The target is a galectin from Strongyloidea.

Target sequence: MKLSRLSLRFNINLLKKNGDIALHLNPRFNEKGKGFICGKGKPGCVIRNSLVNGEWGNEEREGKNPFEKGVGFDLEIKNEEYAFQIFVNGERFASYAHRIDPREVGGLQIQGDIELTGIQLVGN

Starting binder sequence: QQVIKLRFRIPKDPKESPKLDPVIFLTGGNLEIIFSNINDDDSPFSREEVIRFKRKMEKILKEIREQQ

Predicted structure:
Amino acid sequence: MKLSRLSLRFNINLLKKNGDIALHLNPRFNEKGKGFICGKGKPGCVIRNSLVNGEWGNEEREGKNPFEKGVGFDLEIKNEEYAFQIFVNGERFASYAHRIDPREVGGLQIQGDIELTGIQLVGN
Amino acid sequence: QQVIKLRFRIPKDPKESPKLDPVIFLTGGNLEIIFSNINDDDSPFSREEVIRFKRKMEKILKEIREQQ
Repeated sequence: MKLSRLSLRFNINLLKKNGDIALHLNPRFNEKGKGFICGKGKPGCVIRNSLVNGEWGNEEREGKNPFEKGVGFDLEIKNEEYAFQIFVNGERFASYAHRIDPREVGGLQIQGDIELTGIQLVGN
Repeated sequence: QQVIKLRFRIPKDPKESPKLDPVIFLTGGNLEIIFSNINDDDSPFSREEVIRFKRKMEKILKEIREQQ
């Protein structure tokens, strides 16, 4: 039996209706025997990217991974004029400059072994 | 400026939380749920499991509407 908790992976995507991804948030963890997905000396990283007209852009991987395997979390994304500001468990994690007009973002996609238990939308 | 606040938990048993990739859209001020990985031939989930997951997501959506 394969233990699913050892392979817990998830993505959180902010979408346009055409399927483009304004923000793809993908926590990664180095796995035993799999080499260094996030670089030597790093237990994990959080990949950020966008899918624009069906094509992935450049990955952003900087910053300490604030996510822990198997642990629930709070995620806050502030949609500011020039960037998304990303907070995890109340602490700033990263800024992600817009690659897609932020006014066209209307969808939220959750992929993987996590469960959404709360959502709040705040804005004018 | 818009702020999206999300809370997540990690299910201890994957079968209690089927691997469905829900997509939530705001359309005309309403939330719609789409399960992007449900298909006829390759789904590992029974119709009963899909119904249970949809009920969980409807509860979340109801809570969201009550916060709006």

All structures here, and the effect of every sequence change, are inferred from computer predictions rather than measured.

As a result of N39P, predicted affinity holds. The starting binder has no reliable placement on the target, and in the mutant, binder Pro39 on strand 3 finds no lasting contact. The starting sequence remains the best design so far.

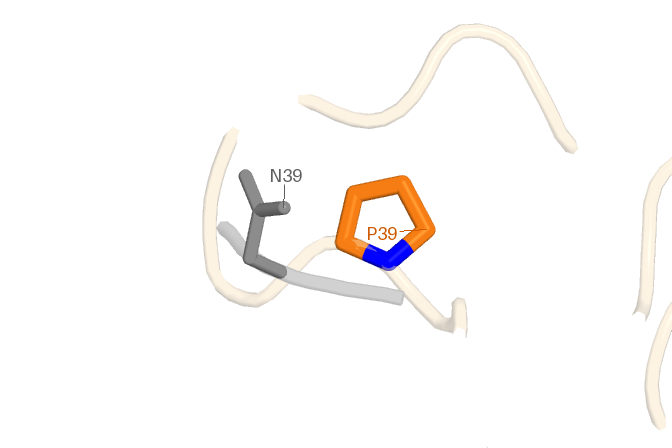
N39P, old side chain gray and new one orange, with no target residue (blue in these close-ups) near enough to draw. The close-ups each come from a single predicted structure, whose polar contacts are dashed; some don't hold up in repeat predictions, and the text doesn't count them.

The P22Y mutant is predicted to bind no differently from the best design so far. Binder Tyr22, on strand 2, rests against target Ile110 and forms a backbone hydrogen bond with it. That contact brings no evident gain over the unsettled start, and the swap is dropped.

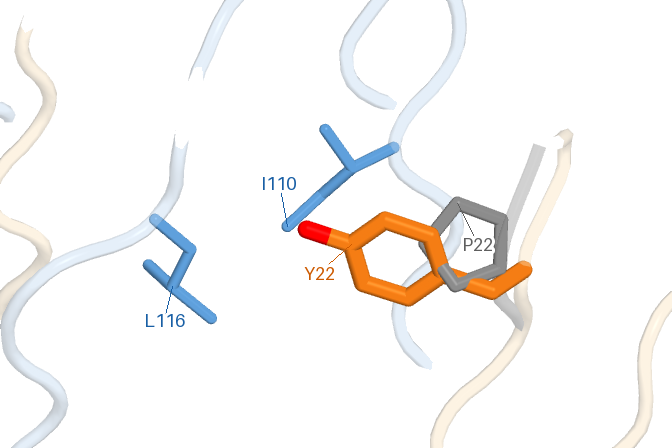
P22Y with target Ile110 and Leu116.

For I60K, computed binding is likely equal to that of the best design so far. The lysine, on the binder's helix, only grazes target Leu116 and Thr117, which offer no charge to pair with. Binder Ile60 stays.

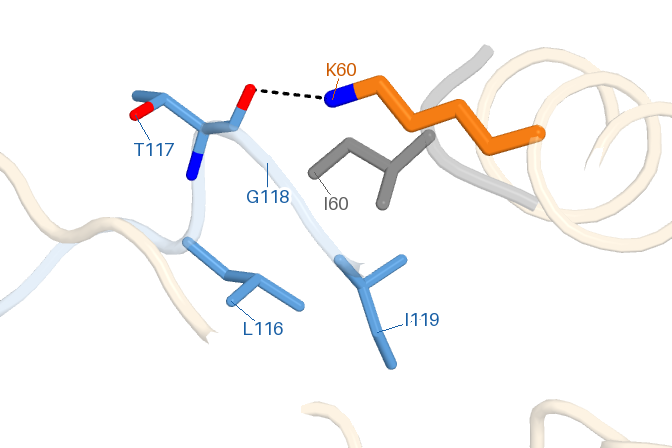
I60K with target Leu116, Thr117, Gly118 and Ile119.

Modelled engagement of the target persists unchanged with Q67A. The binder's position is uncertain both before and after this swap at the end of its helix, so there are no contacts to compare. It is not kept.

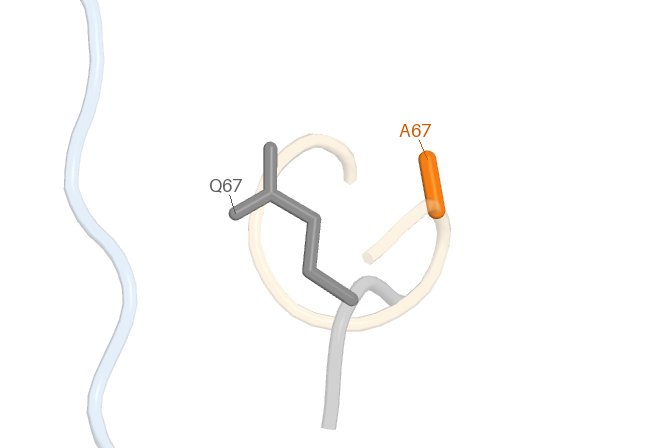
Q67A, with the old binder laid onto the new pose and no target residue close enough to show.

As a result of V3L + K5H + V23M + I24W, predicted affinity decreases. The swaps fall on binder strands 1 and 2, but neither version docks reliably, so contacts cannot explain the decline or assign it to one swap. All are discarded.

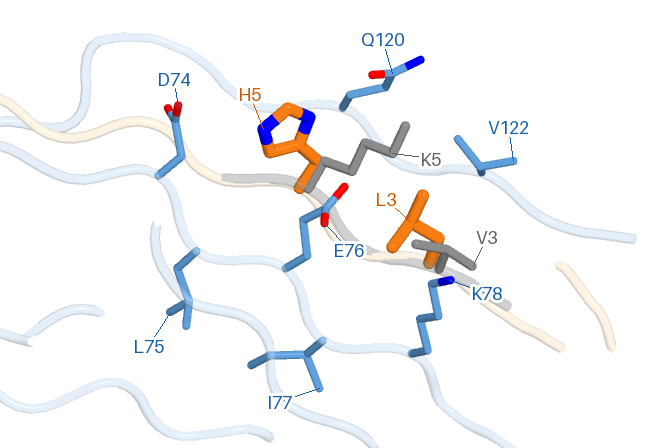
V3L + K5H with target Asp74 through Lys78, Gln120 and Val122.

The S17Y mutant is predicted to be a stronger binder than the best design so far, and replaces it. Where the serine version had no settled pose, binder Tyr17 lies against target Arg5, Leu8 and Asp113. A broad aromatic ring probably gives this loop a surface to rest on the target that serine is too small to supply.

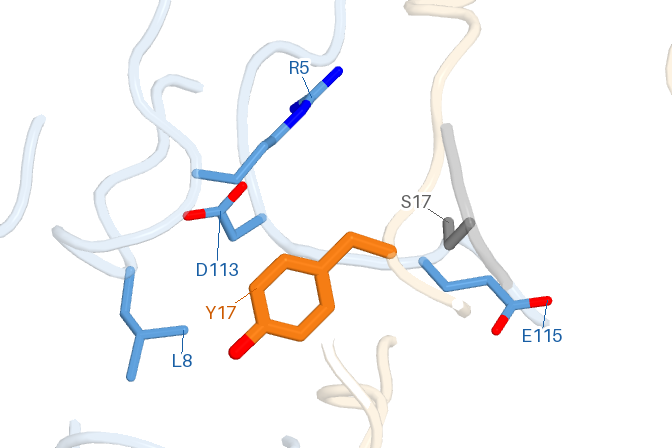
S17Y with target Arg5, Leu8, Asp113 and Glu115.

For L31M, computed binding is likely on a par with the best design so far. Binder Leu31, on strand 3, sits against target Leu121, whereas methionine merely brushes target Ile119. The leucine contact seems dispensable, but nothing is gained and Leu31 stays.

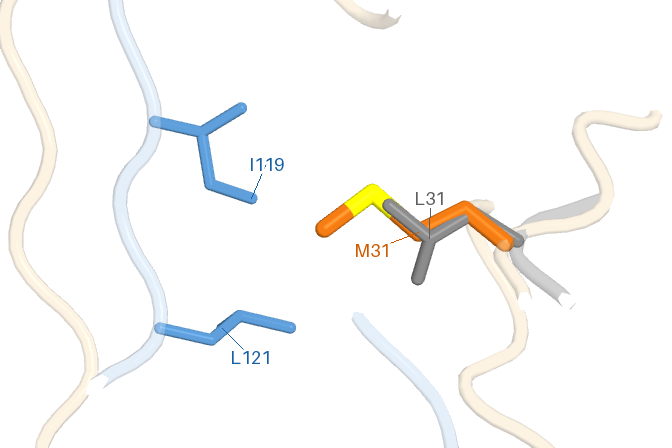
L31M with target Ile119 and Leu121.

Predicted engagement of the target is unchanged by I60R. Binder Ile60 now leans on target Ile119. Arginine keeps no consistent contact, and the salt bridge from binder Lys56 to target Glu115 also disappears. With lysine neutral here too, these helix contacts may contribute little at this stage. The swap is set aside.

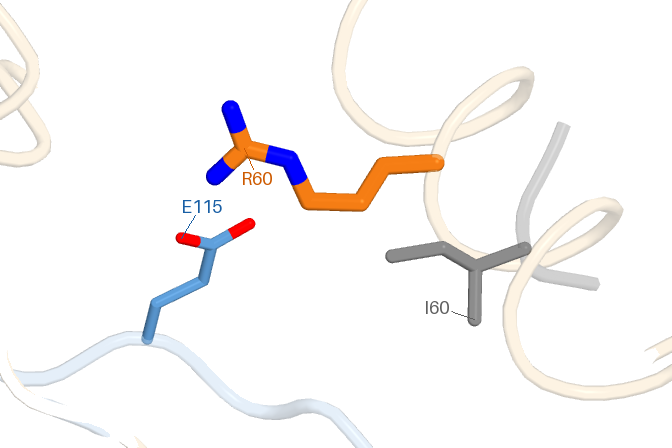
I60R with target Glu115, the old binder laid onto the new pose.

As a result of V3N + L6E, predicted affinity falls steeply. On strand 1, binder Val3 lies against target Glu76 and Lys78 and pairs its backbone with target Val122. Binder Leu6 pairs with target Leu75 and nestles among that residue, Leu108, Leu116 and Ile119. The mutant loses its reliable pose altogether. Burying a charged glutamate among those hydrophobic side chains is a plausible cause, though asparagine, which favors strands less than valine does, may share the blame. Neither swap is kept.

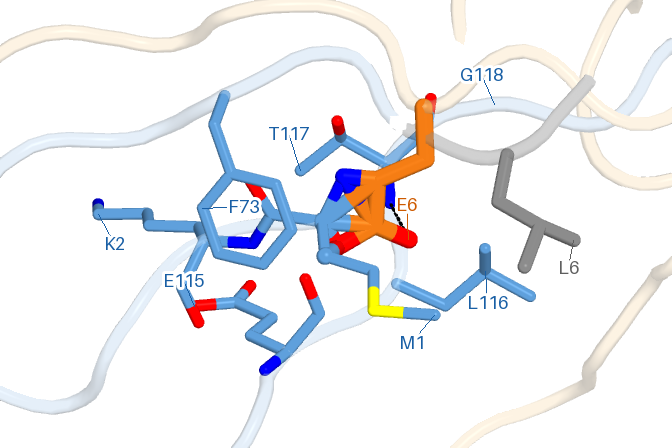
L6E with target Met1, Lys2, Phe73 and Glu115 through Gly118.

The P22L mutant is expected to bind more strongly than the best design so far, and takes its place. Binder residue 22 keeps its backbone hydrogen bond to target Ile110 but loses its packing there. Elsewhere, binder Ile10 leaves target Gly70 for Leu8, Phe10 and Phe67, while binder Arg9 comes off target Glu115 and Thr117. Leucine may let strand 2 relax and the neighboring strand settle. Tyrosine gave no gain here, albeit in the unsettled starting design, so removing proline may not be the whole explanation.

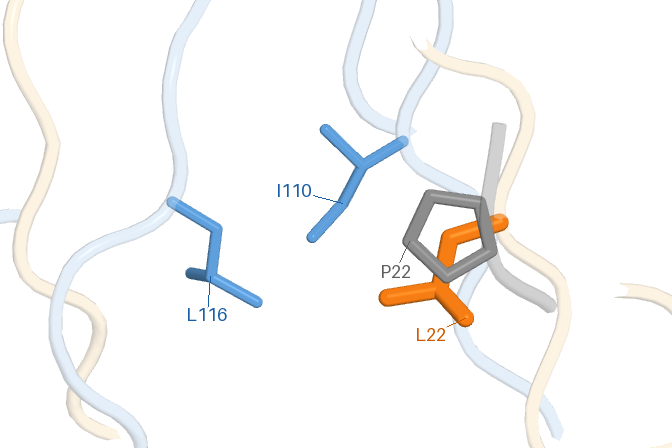
P22L with target Ile110 and Leu116.

For D13N + Y17H + L20I + I64R, computed binding is likely worse than for the best design so far. Binder residue 13 has no stable contact either way. Binder His17 retains the tyrosine's current packing on target Glu115 and adds a hydrogen bond, and binder Ile20 extends from target Ile110 to Gln111, Gly112 and Ile114. However, binder Arg64 hardly reaches target Ile119, where isoleucine packed. Binder Ile10 also loses target Phe67 and its backbone bond to target Val71. The losses may outweigh the additions, but no swap is isolated, and all are dropped.

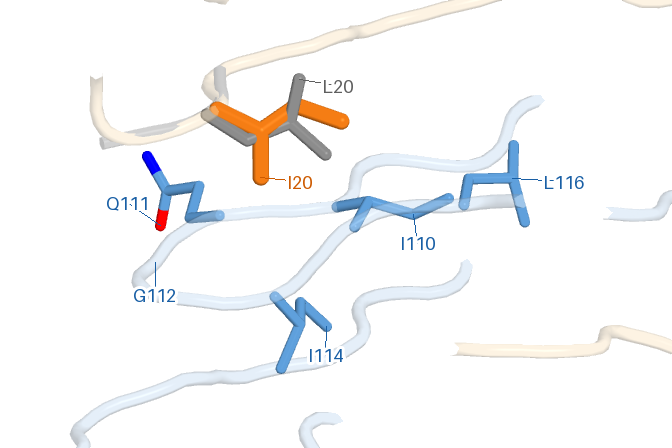
L20I with target Ile110, Gln111, Gly112, Ile114 and Leu116.

Modelled engagement of the target intensifies with F8A, making this the best design so far. Binder Phe8, on strand 1, presses against target Ile12, Phe73, Leu75, Ile110, Ile114 and Leu116. Alanine keeps only the packing on Phe73 and Ile114, along with the backbone bond to Phe73. Further along, binder Gln2 gains a hydrogen bond to target Asn79 and binder Ile4 reaches target Leu14 and Leu108, although binder Leu6, Pro11 and Lys12 each lose some packing. The ring may have overfilled its space, so that a small side chain lets the strand seat better.

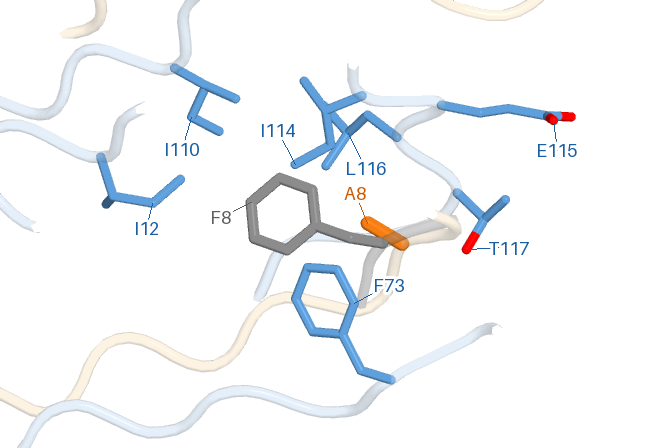
F8A with target Ile12, Phe73, Ile110 and Ile114 through Thr117.

As a result of V23M, predicted affinity holds. Binder Val23, on strand 2, touches target Gln109, and the longer methionine also reaches target Leu15. The extra contact brings no apparent benefit, so valine stays.

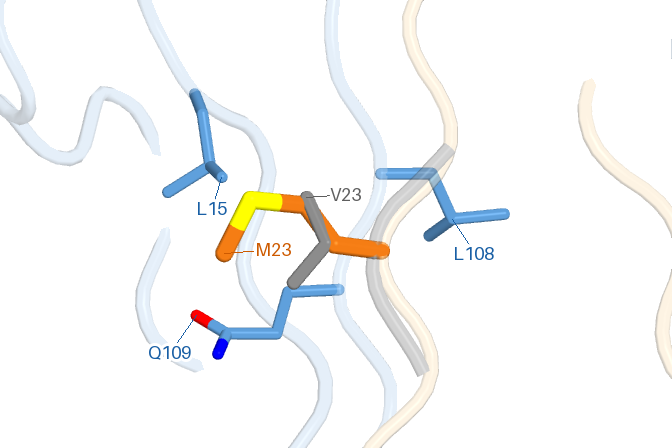
V23M with target Leu15, Leu108 and Gln109.

The I4T + I64V mutant is predicted to bind more strongly than the best design so far, and both swaps carry forward. Binder Thr4 gives up target Leu14 but keeps Leu108, Leu121 and the backbone bond to target Ile77. On the helix, binder Val64 adds target Leu121 to the existing contact with Ile119, and binder Ile60 gains target Gly118. Both new side chains are smaller yet still beta-branched, which may let the helix approach more closely. Their separate contributions are unknown.

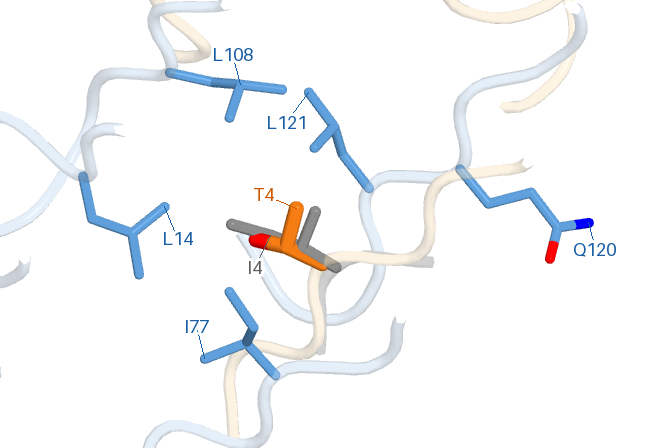
I4T with target Leu14, Ile77, Leu108, Gln120 and Leu121.

For K12Q + D13N + L20R + L26S, computed binding is likely far worse than for the best design so far. In the binder's loop, Gln12 only skims target Lys69 and Gly70, and Asn13 loses a faint contact with target Leu8. On strand 2, binder Arg20 stays against target Ile110 and Ile114 but loses Leu116, while binder Ser26 loses the leucine's packing on target Leu121 and Asn124. Both keep their backbone bonds. Binder Asp21 also loses its hydrogen bond to target Gln111, and binder Ile60 slips off target Leu116 and Thr117. Replacing hydrophobic anchors with polar residues is the likeliest cause, though the swaps cannot be separated. None is kept.

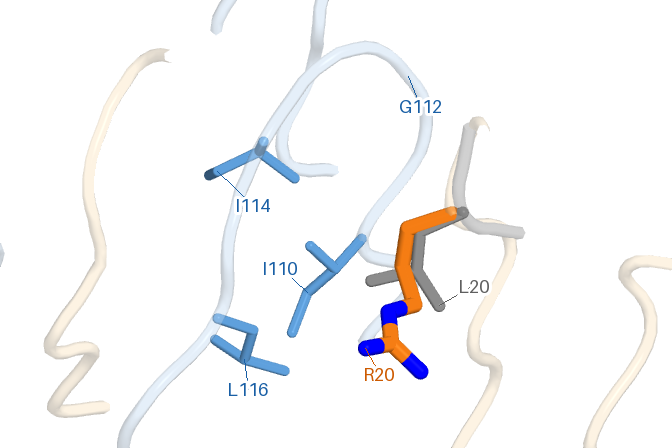
L20R with target Ile110, Gly112, Ile114 and Leu116.

Predicted engagement of the target intensifies with L6I + K19R + F53I + K56R, which becomes the best design so far. Binder Ile6 trades target Ile119 for Leu108 while staying against Ile12, Leu75 and Ile110. Binder Arg19 preserves the salt bridge to target Asp113, packs on it and Gly112, and hydrogen-bonds to the backbone of target Ser7, despite sitting near the positive target Arg9. Binder Arg56 maintains the salt bridge to target Glu115, and binder residue 53 has no lasting contact either way. Strand-friendly isoleucine and arginine's wider hydrogen bonding are both plausible contributors, but neither is tested alone.

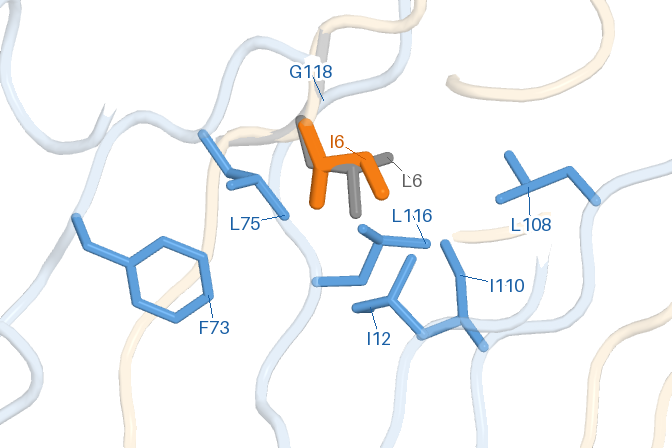
L6I with target Ile12, Phe73, Leu75, Leu108, Ile110, Leu116 and Gly118.

As a result of Y17S, predicted affinity decreases. Binder Tyr17 now covers target Ile114 and Glu115, whereas serine touches only Glu115. This reversal supports the inference that the ring's bulk matters, and tyrosine stays.

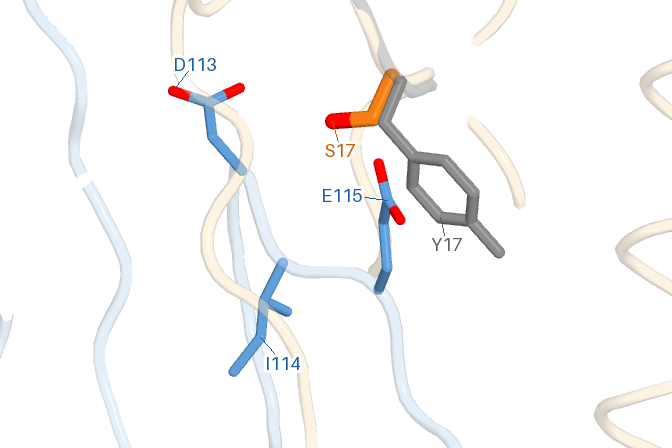
Y17S with target Asp113, Ile114 and Glu115.

The N39P mutant is predicted to be a weaker binder than the best design so far, although the same swap was neutral at the start. Binder residue 39 has no steady target contact in either form, so contacts do not explain the loss. Proline might disturb the binder's own strand 3, and Asn39 is retained.

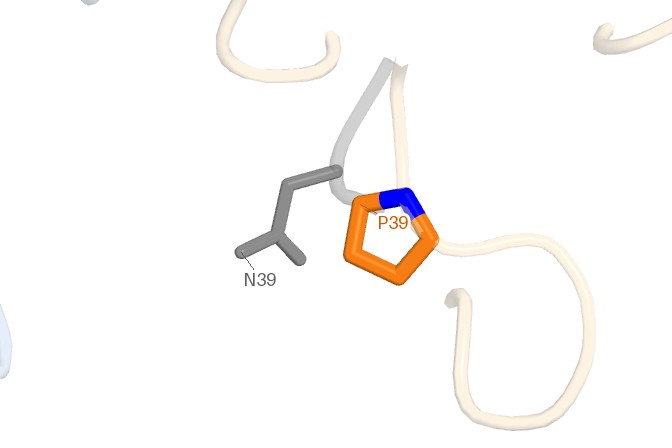
N39P, with no target residue near enough to draw.

The best design overall carries I4T + L6I + F8A + S17Y + K19R + P22L + F53I + K56R + I64V. It is predicted to bind far better than the start, with a confidently modelled interface.

Final binder sequence: QQVTKIRARIPKDPKEYPRLDLVIFLTGGNLEIIFSNINDDDSPFSREEVIRIKRRMEKILKEVREQQ

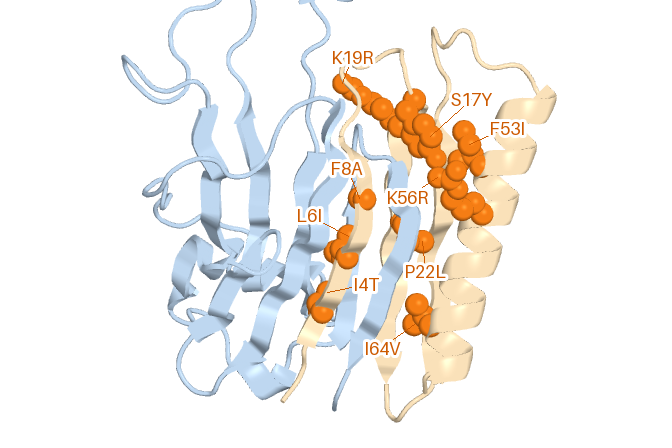
The final complex, with the target pale blue, the binder pale orange and side chains that differ from the start as orange spheres.

For this target, the predictions favor a binder that pairs backbone to backbone with its strands. Binder strand 1 bonds to target residues from Gly70 to Asn79 on one side and Glu115 to Val122 on the other, while strand 2 follows target Gly106 to Gly112.

The favored binder side chains are hydrophobic at positions 6, 10, 20, 24 and 26, with isoleucine at 6 facing target Ile12, Leu75, Leu108 and Ile110. Position 8 does better with alanine than phenylalanine, position 22 with leucine than proline, and position 17 with tyrosine than serine. Threonine at 4 and valine at 64, favored together, both meet target Leu121. Around this core, binder Arg7, Arg19 and Arg56 pair with target Asp74, Asp113 and Glu115 respectively, and binder Glu32 with target Lys17, though none of these bridges is tested in isolation.

The predictions argue against bulk at binder position 8 and proline at 39. Less certainly, since those swaps came in groups, they also disfavor charged or small polar side chains at 6, 20, 26 and 64. Extra contacts alone do not ensure better predicted binding, and fit appears to matter more than size.